Student: The target is the transcription antitermination protein NusB from Corynebacterium: MKSQETRSSWKRRGSRYKARRRAVDILFEAEMRDIDPVAIVEDRVVLSRLNGTDVNQVPSYTKEIVSGAAMELDRLDELIAAHLAEDWSLERIMTVDRAILRVSVWELIFNPDVPLATAIIEGVELASEYSTDVSPAYVHALLDSIAKNIDEYRAGSVTPVENSEAEAAGYPVEESIEEDSQ

The starting design is a 67-residue minibinder: MITIEEAYKFAYKYYNGDKELYEKLAENEEFKKALEDLVETSEDNDDDFFSRLIRLFKKFYDKIKAQ

Backbone model:
């Protein structure tokens, strides 16, 4: 039965996309409520059993992403921040974009079984579904920038390549976001 | 179960503290009704609540920016 990949395509990239999206939901909730995302996963597992339904089960890949992102959070944030435009910081981007980038960058760095192009495309689709009209383009550019250094980043480096002129492609400034946003 | 006050706090955070945008949303009757309905219909075990919240914030962000 080789139809699993075909079913993934017509189901909007199947269960792995949904697992990534659920991880974004959990990381977003965690930040909004200032709580541990791992605790959210644990509560959802308990609630799923009490309700007796499989539909609300937390996928195993969702658990892997959330646990991994929580464990590596400082490193993920350093990599994201290093690849934002010069005038931007991680705290200035939208919360949902931060959650998307944390999921996608974790996958790039810590899950080499997923092809880089797949991780990038899925992150861009998450931005298209969840964020503003301009977000997919900047998510794409940021993830591409990180992927250019993937061998170093998987080896443990968080230092960006200094001689890259392509680093100027970051969070869009012309999209009505003022530089002095509070 | 979150409160309506918490939901407005989340809206402010979603917009990264943009006061001008937040004030336009807080005065928008359509947004207020949509947010109240979402909060009132939520249950403690609603595991897609935050997905729906994100979509609501996205919808009204796009709407206000288009004006």
């Amino acid at each position: 039965m080789k139809s699993q990949e075909t079913r993934s395509s017509w189901k909007r990239r199947g269960s792995r996309y949904k697992a990534r999206r659920r991880a974004v939901d959990i990381l977003f909730e965690a930040e909004m409520r200032d709580i541990d995302p791992v605790a959210i996963v644990e509560d959802r597992v308990v609630l799923s059993r009490l309700n007796g339904t499989d539909v609300n089960q937390v996928p195993s890949y969702t658990k892997e992403i959330v646990s991994g992102a929580a464990m590596e959070l400082d490193r993920l944030d350093e990599l994201i921040a290093a690849h934002l435009a010069e005038d931007w910081s991680l705290e200035r981007i939208m919360t949902v974009d931060r959650a998307i980038l944390r999921v996608s960058v974790w996958e790039l760095i810590f899950n080499p079984d997923v092809p880089l192009a797949t991780a990038i495309i899925e992150g861009v689709e998450l931005a298209s579904e969840y964020s503003t009209d301009v977000s997919p383009a900047y998510v794409h550019a940021l993830l591409d920038s990180i992927a250019k250094n993937i061998d170093e980043y998987r080896a443990g480096s968080v230092t960006p390549v200094e001689n890259s002129e392509a680093e100027a492609a970051g969070y869009p400034v012309e999209e009505s976001i003022e530089e002095d946003s509070q | 179960m979150i409160t309506i006050e918490e939901a407005y706090k989340f809206a402010y955070k979603y917009y990264n503290g943009d006061k001008e945008l937040y004030e336009k949303l807080a005065e928008n009757e359509e947004f207020k009704k949509a947010l109240e309905d979402l909060v009132e219909t939520s249950e403690d075990n609603d595991d897609d609540f935050f997905s729906r919240l994100i979509r609501l914030f996205k919808k009204f962000y796009d709407k206000i920016k288009a004006q």

How does it sit on the target?

Tutor: None of these binders has been made or tested, so structures and outcomes alike are predictions. On the binder's first helix, Phe10, Lys13 and Tyr14 cover the target's Phe28, Met32, Arg33, Met94 and Val96. On its fourth, Phe50 and Ile54 also meet the target's Phe28, while Arg55, Lys58 and Tyr61 follow the target stretch from Glu129 to Thr132. Each step mutates the template, meaning the best binder so far.

Student: What do F10V and S51I do?

Tutor: They are predicted to weaken binding greatly. The smaller Val10 touches the target's Phe28 and Met32 but no longer reaches Arg33. Ile51 rests against target Asp25, giving up serine's hydrogen bond to target Tyr130. Either change could be responsible.

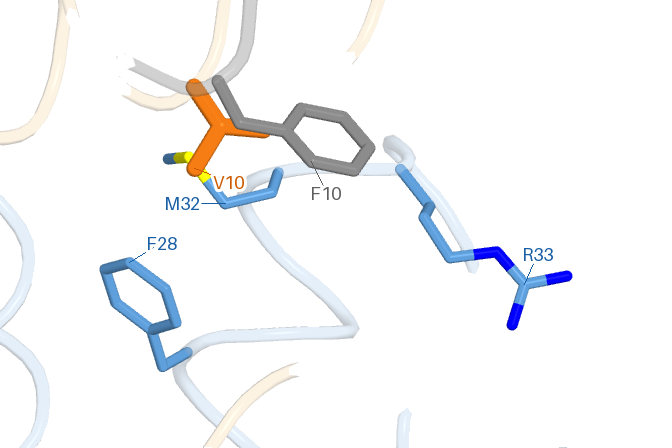
F10V near target Phe28, Met32 and Arg33, with the old side chain gray, the new one orange and target residues blue. Dashes in these pictures mark polar contacts in a single prediction; a bond that most other predictions lack is treated as absent in the text.

Student: And F10W with S51G?

Tutor: Predicted binding is improved, and both enter the template. Trp10 keeps the contacts with target Met32 and Arg33 and adds a hydrogen bond to the Met32 backbone, which an indole can donate and a phenyl ring cannot. Gly51 only grazes target Asp25 and Tyr130, so the serine's hydrogen bond seems dispensable.

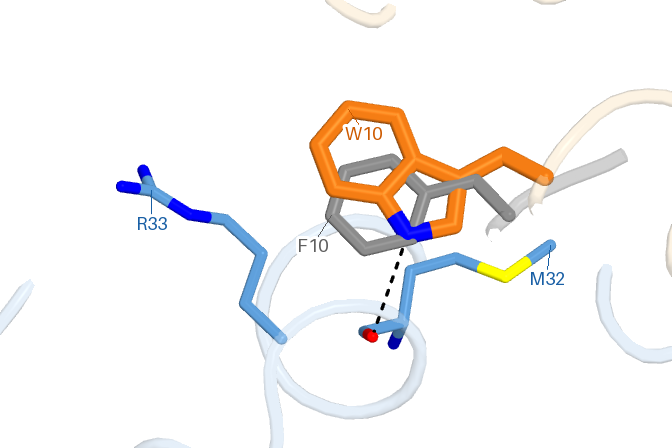
F10W beside target Met32 and Arg33.

Student: How about K58S and Y61F?

Tutor: That pair scores far below the template. Ser58 still bonds to the backbone of target Ser131, but lacks the long chain that lysine lays against Glu129 and Tyr130, a plausible cost. Phe61 meets target Thr132 as tyrosine does. The binder's Trp10 also loses its hydrogen bond.

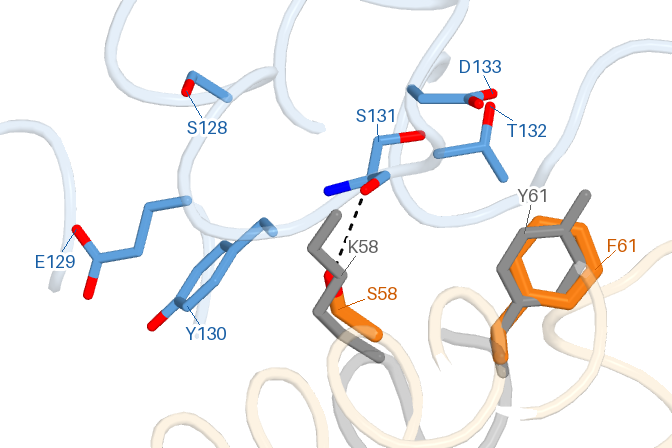
K58S and Y61F along target Ser128 to Asp133.

Student: What happens with Y14F and I54Y?

Tutor: They are predicted to be strongly deleterious. Phe14 lacks the hydroxyl that, in the template, bonds to the backbone of target Tyr130. Tyr54 meets the same target residues as isoleucine, Phe28, Val96 and Tyr130, but the binder shifts, perhaps to fit the bulkier ring. Its Asp47 loses a salt bridge to target Arg22.

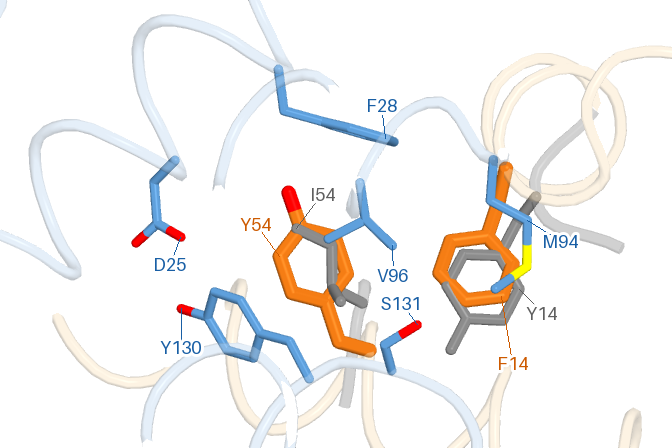
Y14F and I54Y among target Phe28, Met94, Val96 and Tyr130.

Student: What about Y14H with F50R?

Tutor: Predicted binding is reduced. His14 bonds to the target backbone at Thr95 and Val96 instead of Tyr130. Arg50 gains a salt bridge to target Glu29, but leaves Phe28 and brings positive charge near Arg33 and Arg44, which may outweigh that gain.

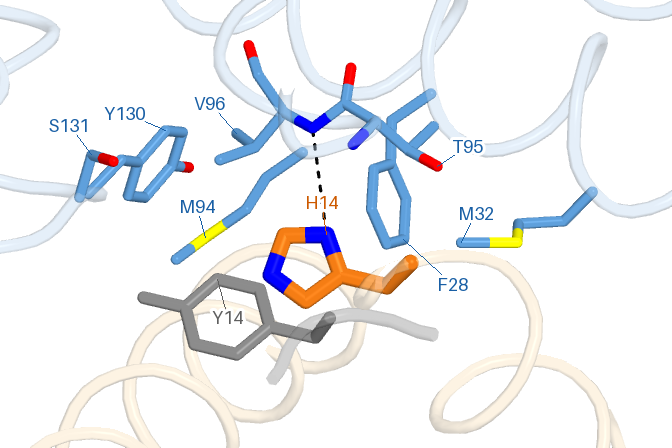
Y14H near target Phe28, Thr95, Val96 and Tyr130.

Student: How do M1Y and D48M fare?

Tutor: This variant is predicted to bind much more weakly. Tyr1 brushes target Arg33, where methionine has no lasting contact, and Met48 removes a negative charge near target Asp25. These contacts don't explain the loss.

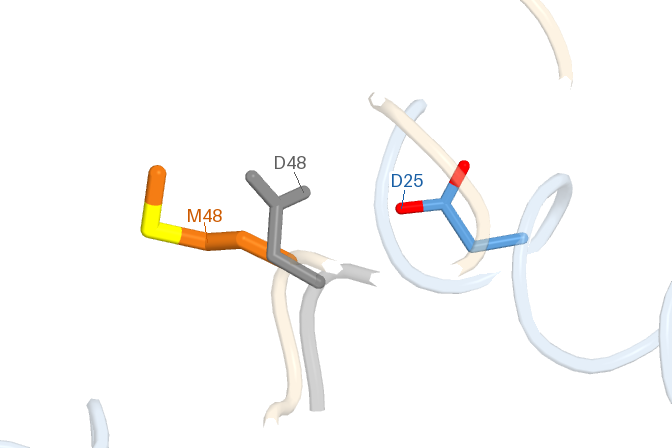
D48M beside target Asp25.

Student: And K13F with D48G?

Tutor: They score far below the template. Phe13 lies against target Met32, as lysine does, and adds a backbone hydrogen bond to Thr95. Gly48 makes no lasting contact. The binder's Trp10 loses its hydrogen bond, which may contribute, though the cause is unclear.

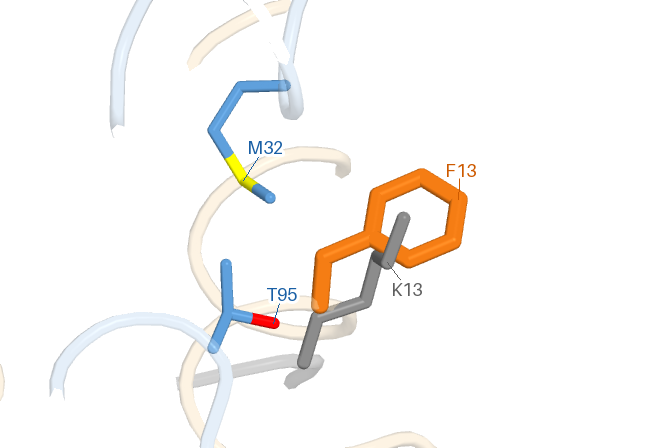
K13F near target Met32 and Thr95.

Student: What comes of R55E and K58F?

Tutor: Predicted binding is sharply reduced. Arg55 forms a salt bridge with target Glu129, whereas Glu55 faces it with a like charge and probably repels it. Phe58 lies on target Ser131 and Thr132, without lysine's hydrogen bond. The binder's Tyr14 loses its hydrogen bond too.

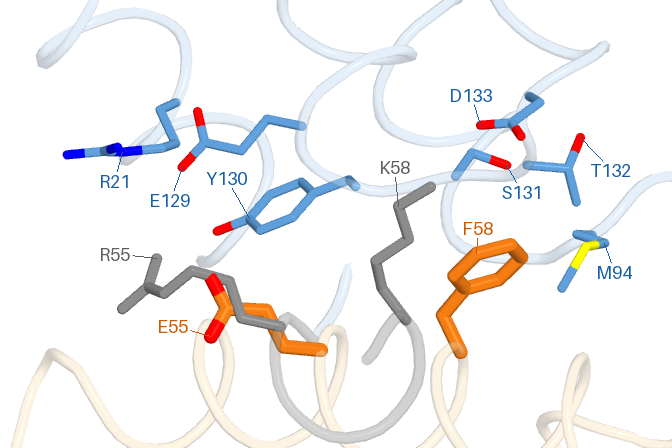
R55E and K58F near target Arg21 and Glu129 to Asp133.

Student: Suppose the mutations are Y14F and D46S?

Tutor: They are predicted to be neutral, and the template stays. Phe14 loses the bond to target Tyr130 but adds nonpolar contact with Phe28 and Met32, possibly compensating. Ser46 just skims target Arg44. This points to I54Y as the likelier problem in the earlier Y14F step, without isolating it.

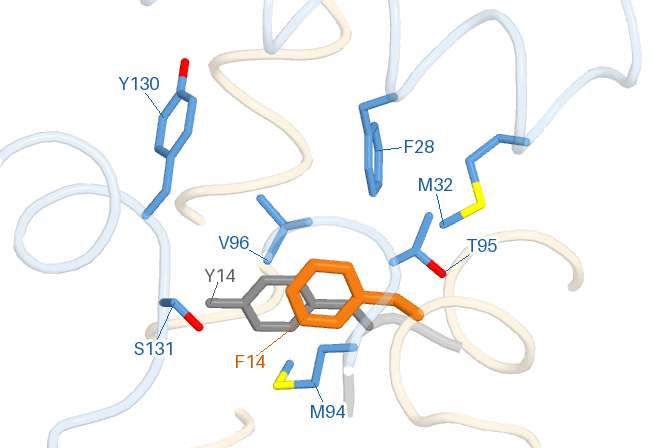
Y14F among target Phe28, Met32, Met94, Val96 and Tyr130.

Student: What of M1Q and N16D?

Tutor: They are predicted to weaken binding. Binder position 1 has no lasting contact either way, and Asp16 gives up asparagine's faint touch on target Arg92 and Met94. Such small changes offer little explanation.

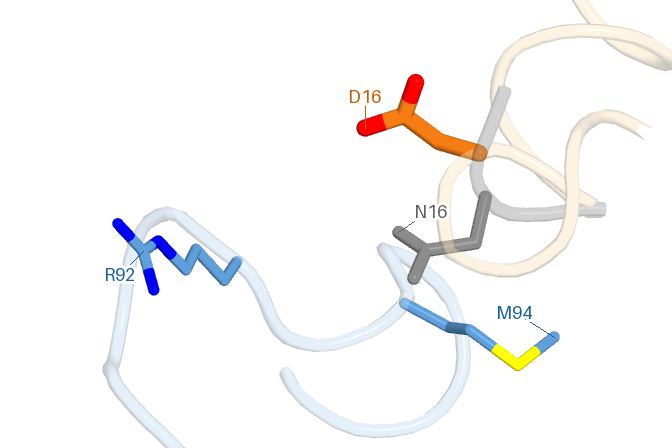
N16D near target Arg92 and Met94.

Student: And D48E with K58W?

Tutor: The pair is predicted to be highly deleterious. Glu48 no longer sits close to target Asp25. Trp58 keeps the bond to target Ser131 but lies on Ser131 and Thr132 instead of Glu129 and Tyr130, and the binder's Tyr14 loses its hydrogen bond. Serine, phenylalanine and tryptophan all forfeit lysine's packing, suggesting that it matters, although each comes with another mutation.

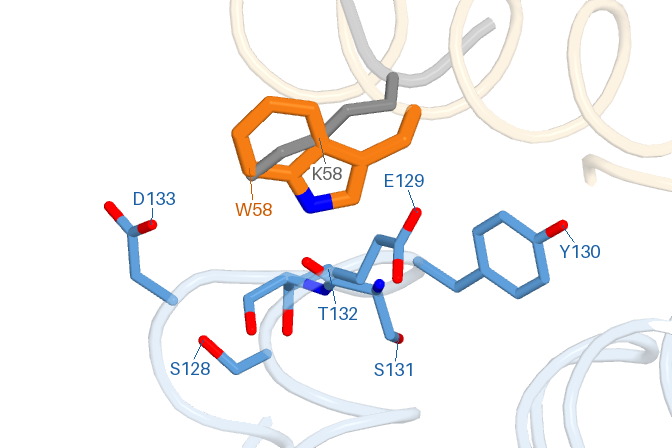
K58W along target Ser128 to Asp133.

Student: What do W10M and Y14L do?

Tutor: They score far below the template. Met10 still touches target Met32 and Arg33, while Leu14 retains only target Val96. Both side-chain hydrogen bonds to the target backbone disappear along with the broad rings, which probably loosens this helix's hold.

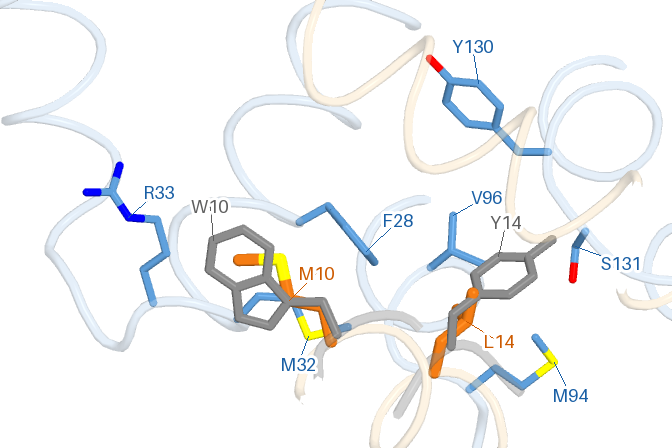
W10M and Y14L near target Met32, Arg33, Met94, Val96 and Tyr130.

Student: How about D44E and Y61R?

Tutor: They are predicted to be beneficial, and both carry forward. The longer Glu44 just reaches target Leu47, and Arg61 keeps tyrosine's contact with target Thr132. A positive charge may suit this area, given the target's nearby Asp133, but the contacts don't settle the reason.

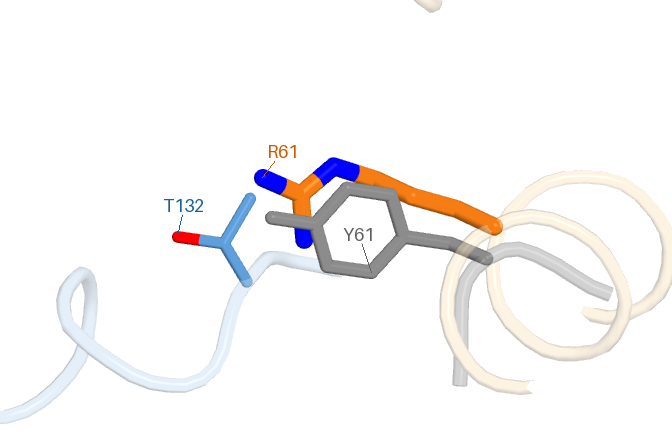
Y61R beside target Thr132.

Student: And L25A with D46E?

Tutor: This variant is predicted to bind more tightly and becomes the template. Glu46 turns aspartate's glancing contact with target Arg44 into a hydrogen bond. That uses the binder's backbone, so the side chain's role may be indirect. Binder position 25 stays off the interface, though it could still contribute.

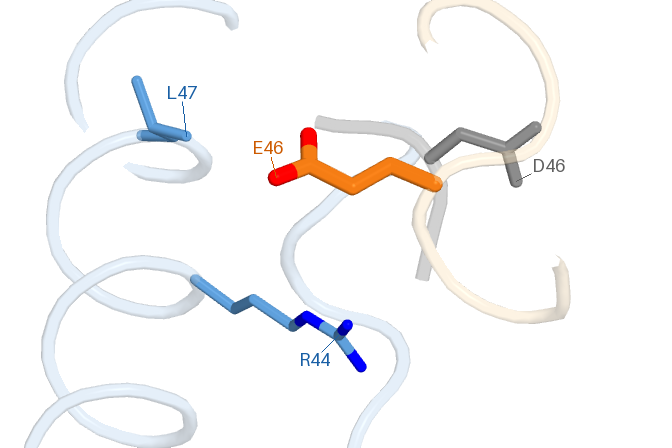
D46E near target Arg44 and Leu47.

Student: What happens with W10S and F50Q?

Tutor: Predicted binding is reduced. Ser10 touches target Met32 but loses the hydrogen bond and the Arg33 contact. Gln50 meets target Asp25 and Glu29, leaving Phe28 and Arg33. Smaller polar side chains probably cover this patch less well. The binder's Glu46 also loses its hydrogen bond.

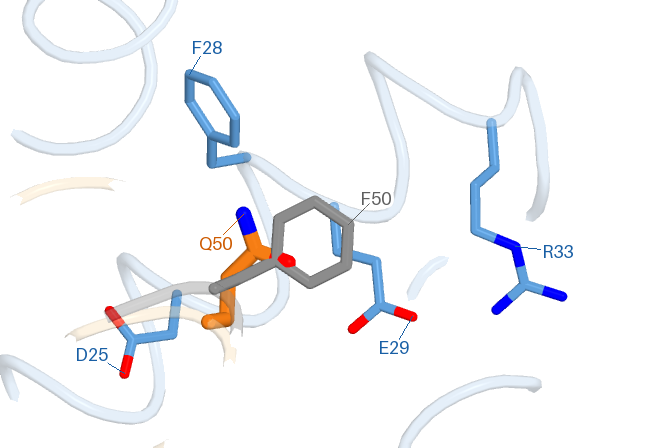
F50Q near target Asp25, Phe28, Glu29 and Arg33.

Student: Which design is best overall?

Tutor: The one carrying F10W, L25A, D44E, D46E, S51G and Y61R, which has a confidently modelled interface and is predicted to bind far more tightly than the start: MITIEEAYKWAYKYYNGDKELYEKAAENEEFKKALEDLVETSEENEDDFFGRLIRLFKKFRDKIKAQ

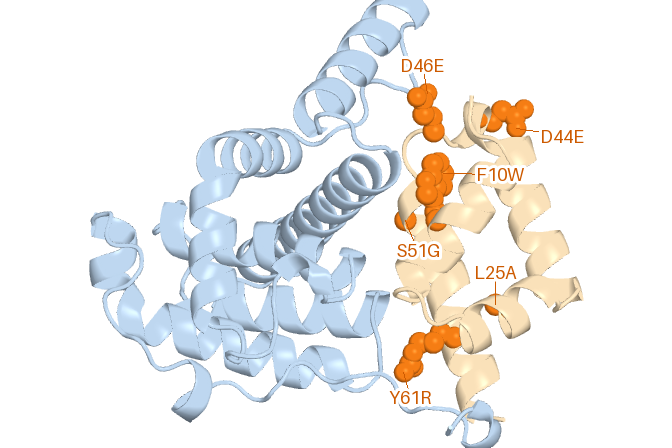
The final complex, with the target pale blue, the binder pale orange and mutated side chains as orange spheres.

Student: So what does this target want from a binder?

Tutor: Because mutations come in pairs, individual preferences are inferences. On the first helix, the predictions favor large aromatics: Trp10 against target Met32 and Arg33, and tyrosine or phenylalanine at 14 over target Phe28, Met94 and Val96. On the fourth, they favor nonpolar Phe50 and Ile54 around target Phe28, and accept glycine at 51.

Further along, they favor long, positive side chains. In the final model, Arg55 pairs with target Glu129, Lys58 lies along target Glu129 and Tyr130, and Arg61 forms a salt bridge with target Glu174.

They disfavor shrinking binder position 10, a polar residue at 50, extra bulk at 54, negative charge at 55 and replacing Lys58. Even the binder's Asp48, despite the like charge of target Asp25, seems worth keeping, since every variant replacing it scores far below its template.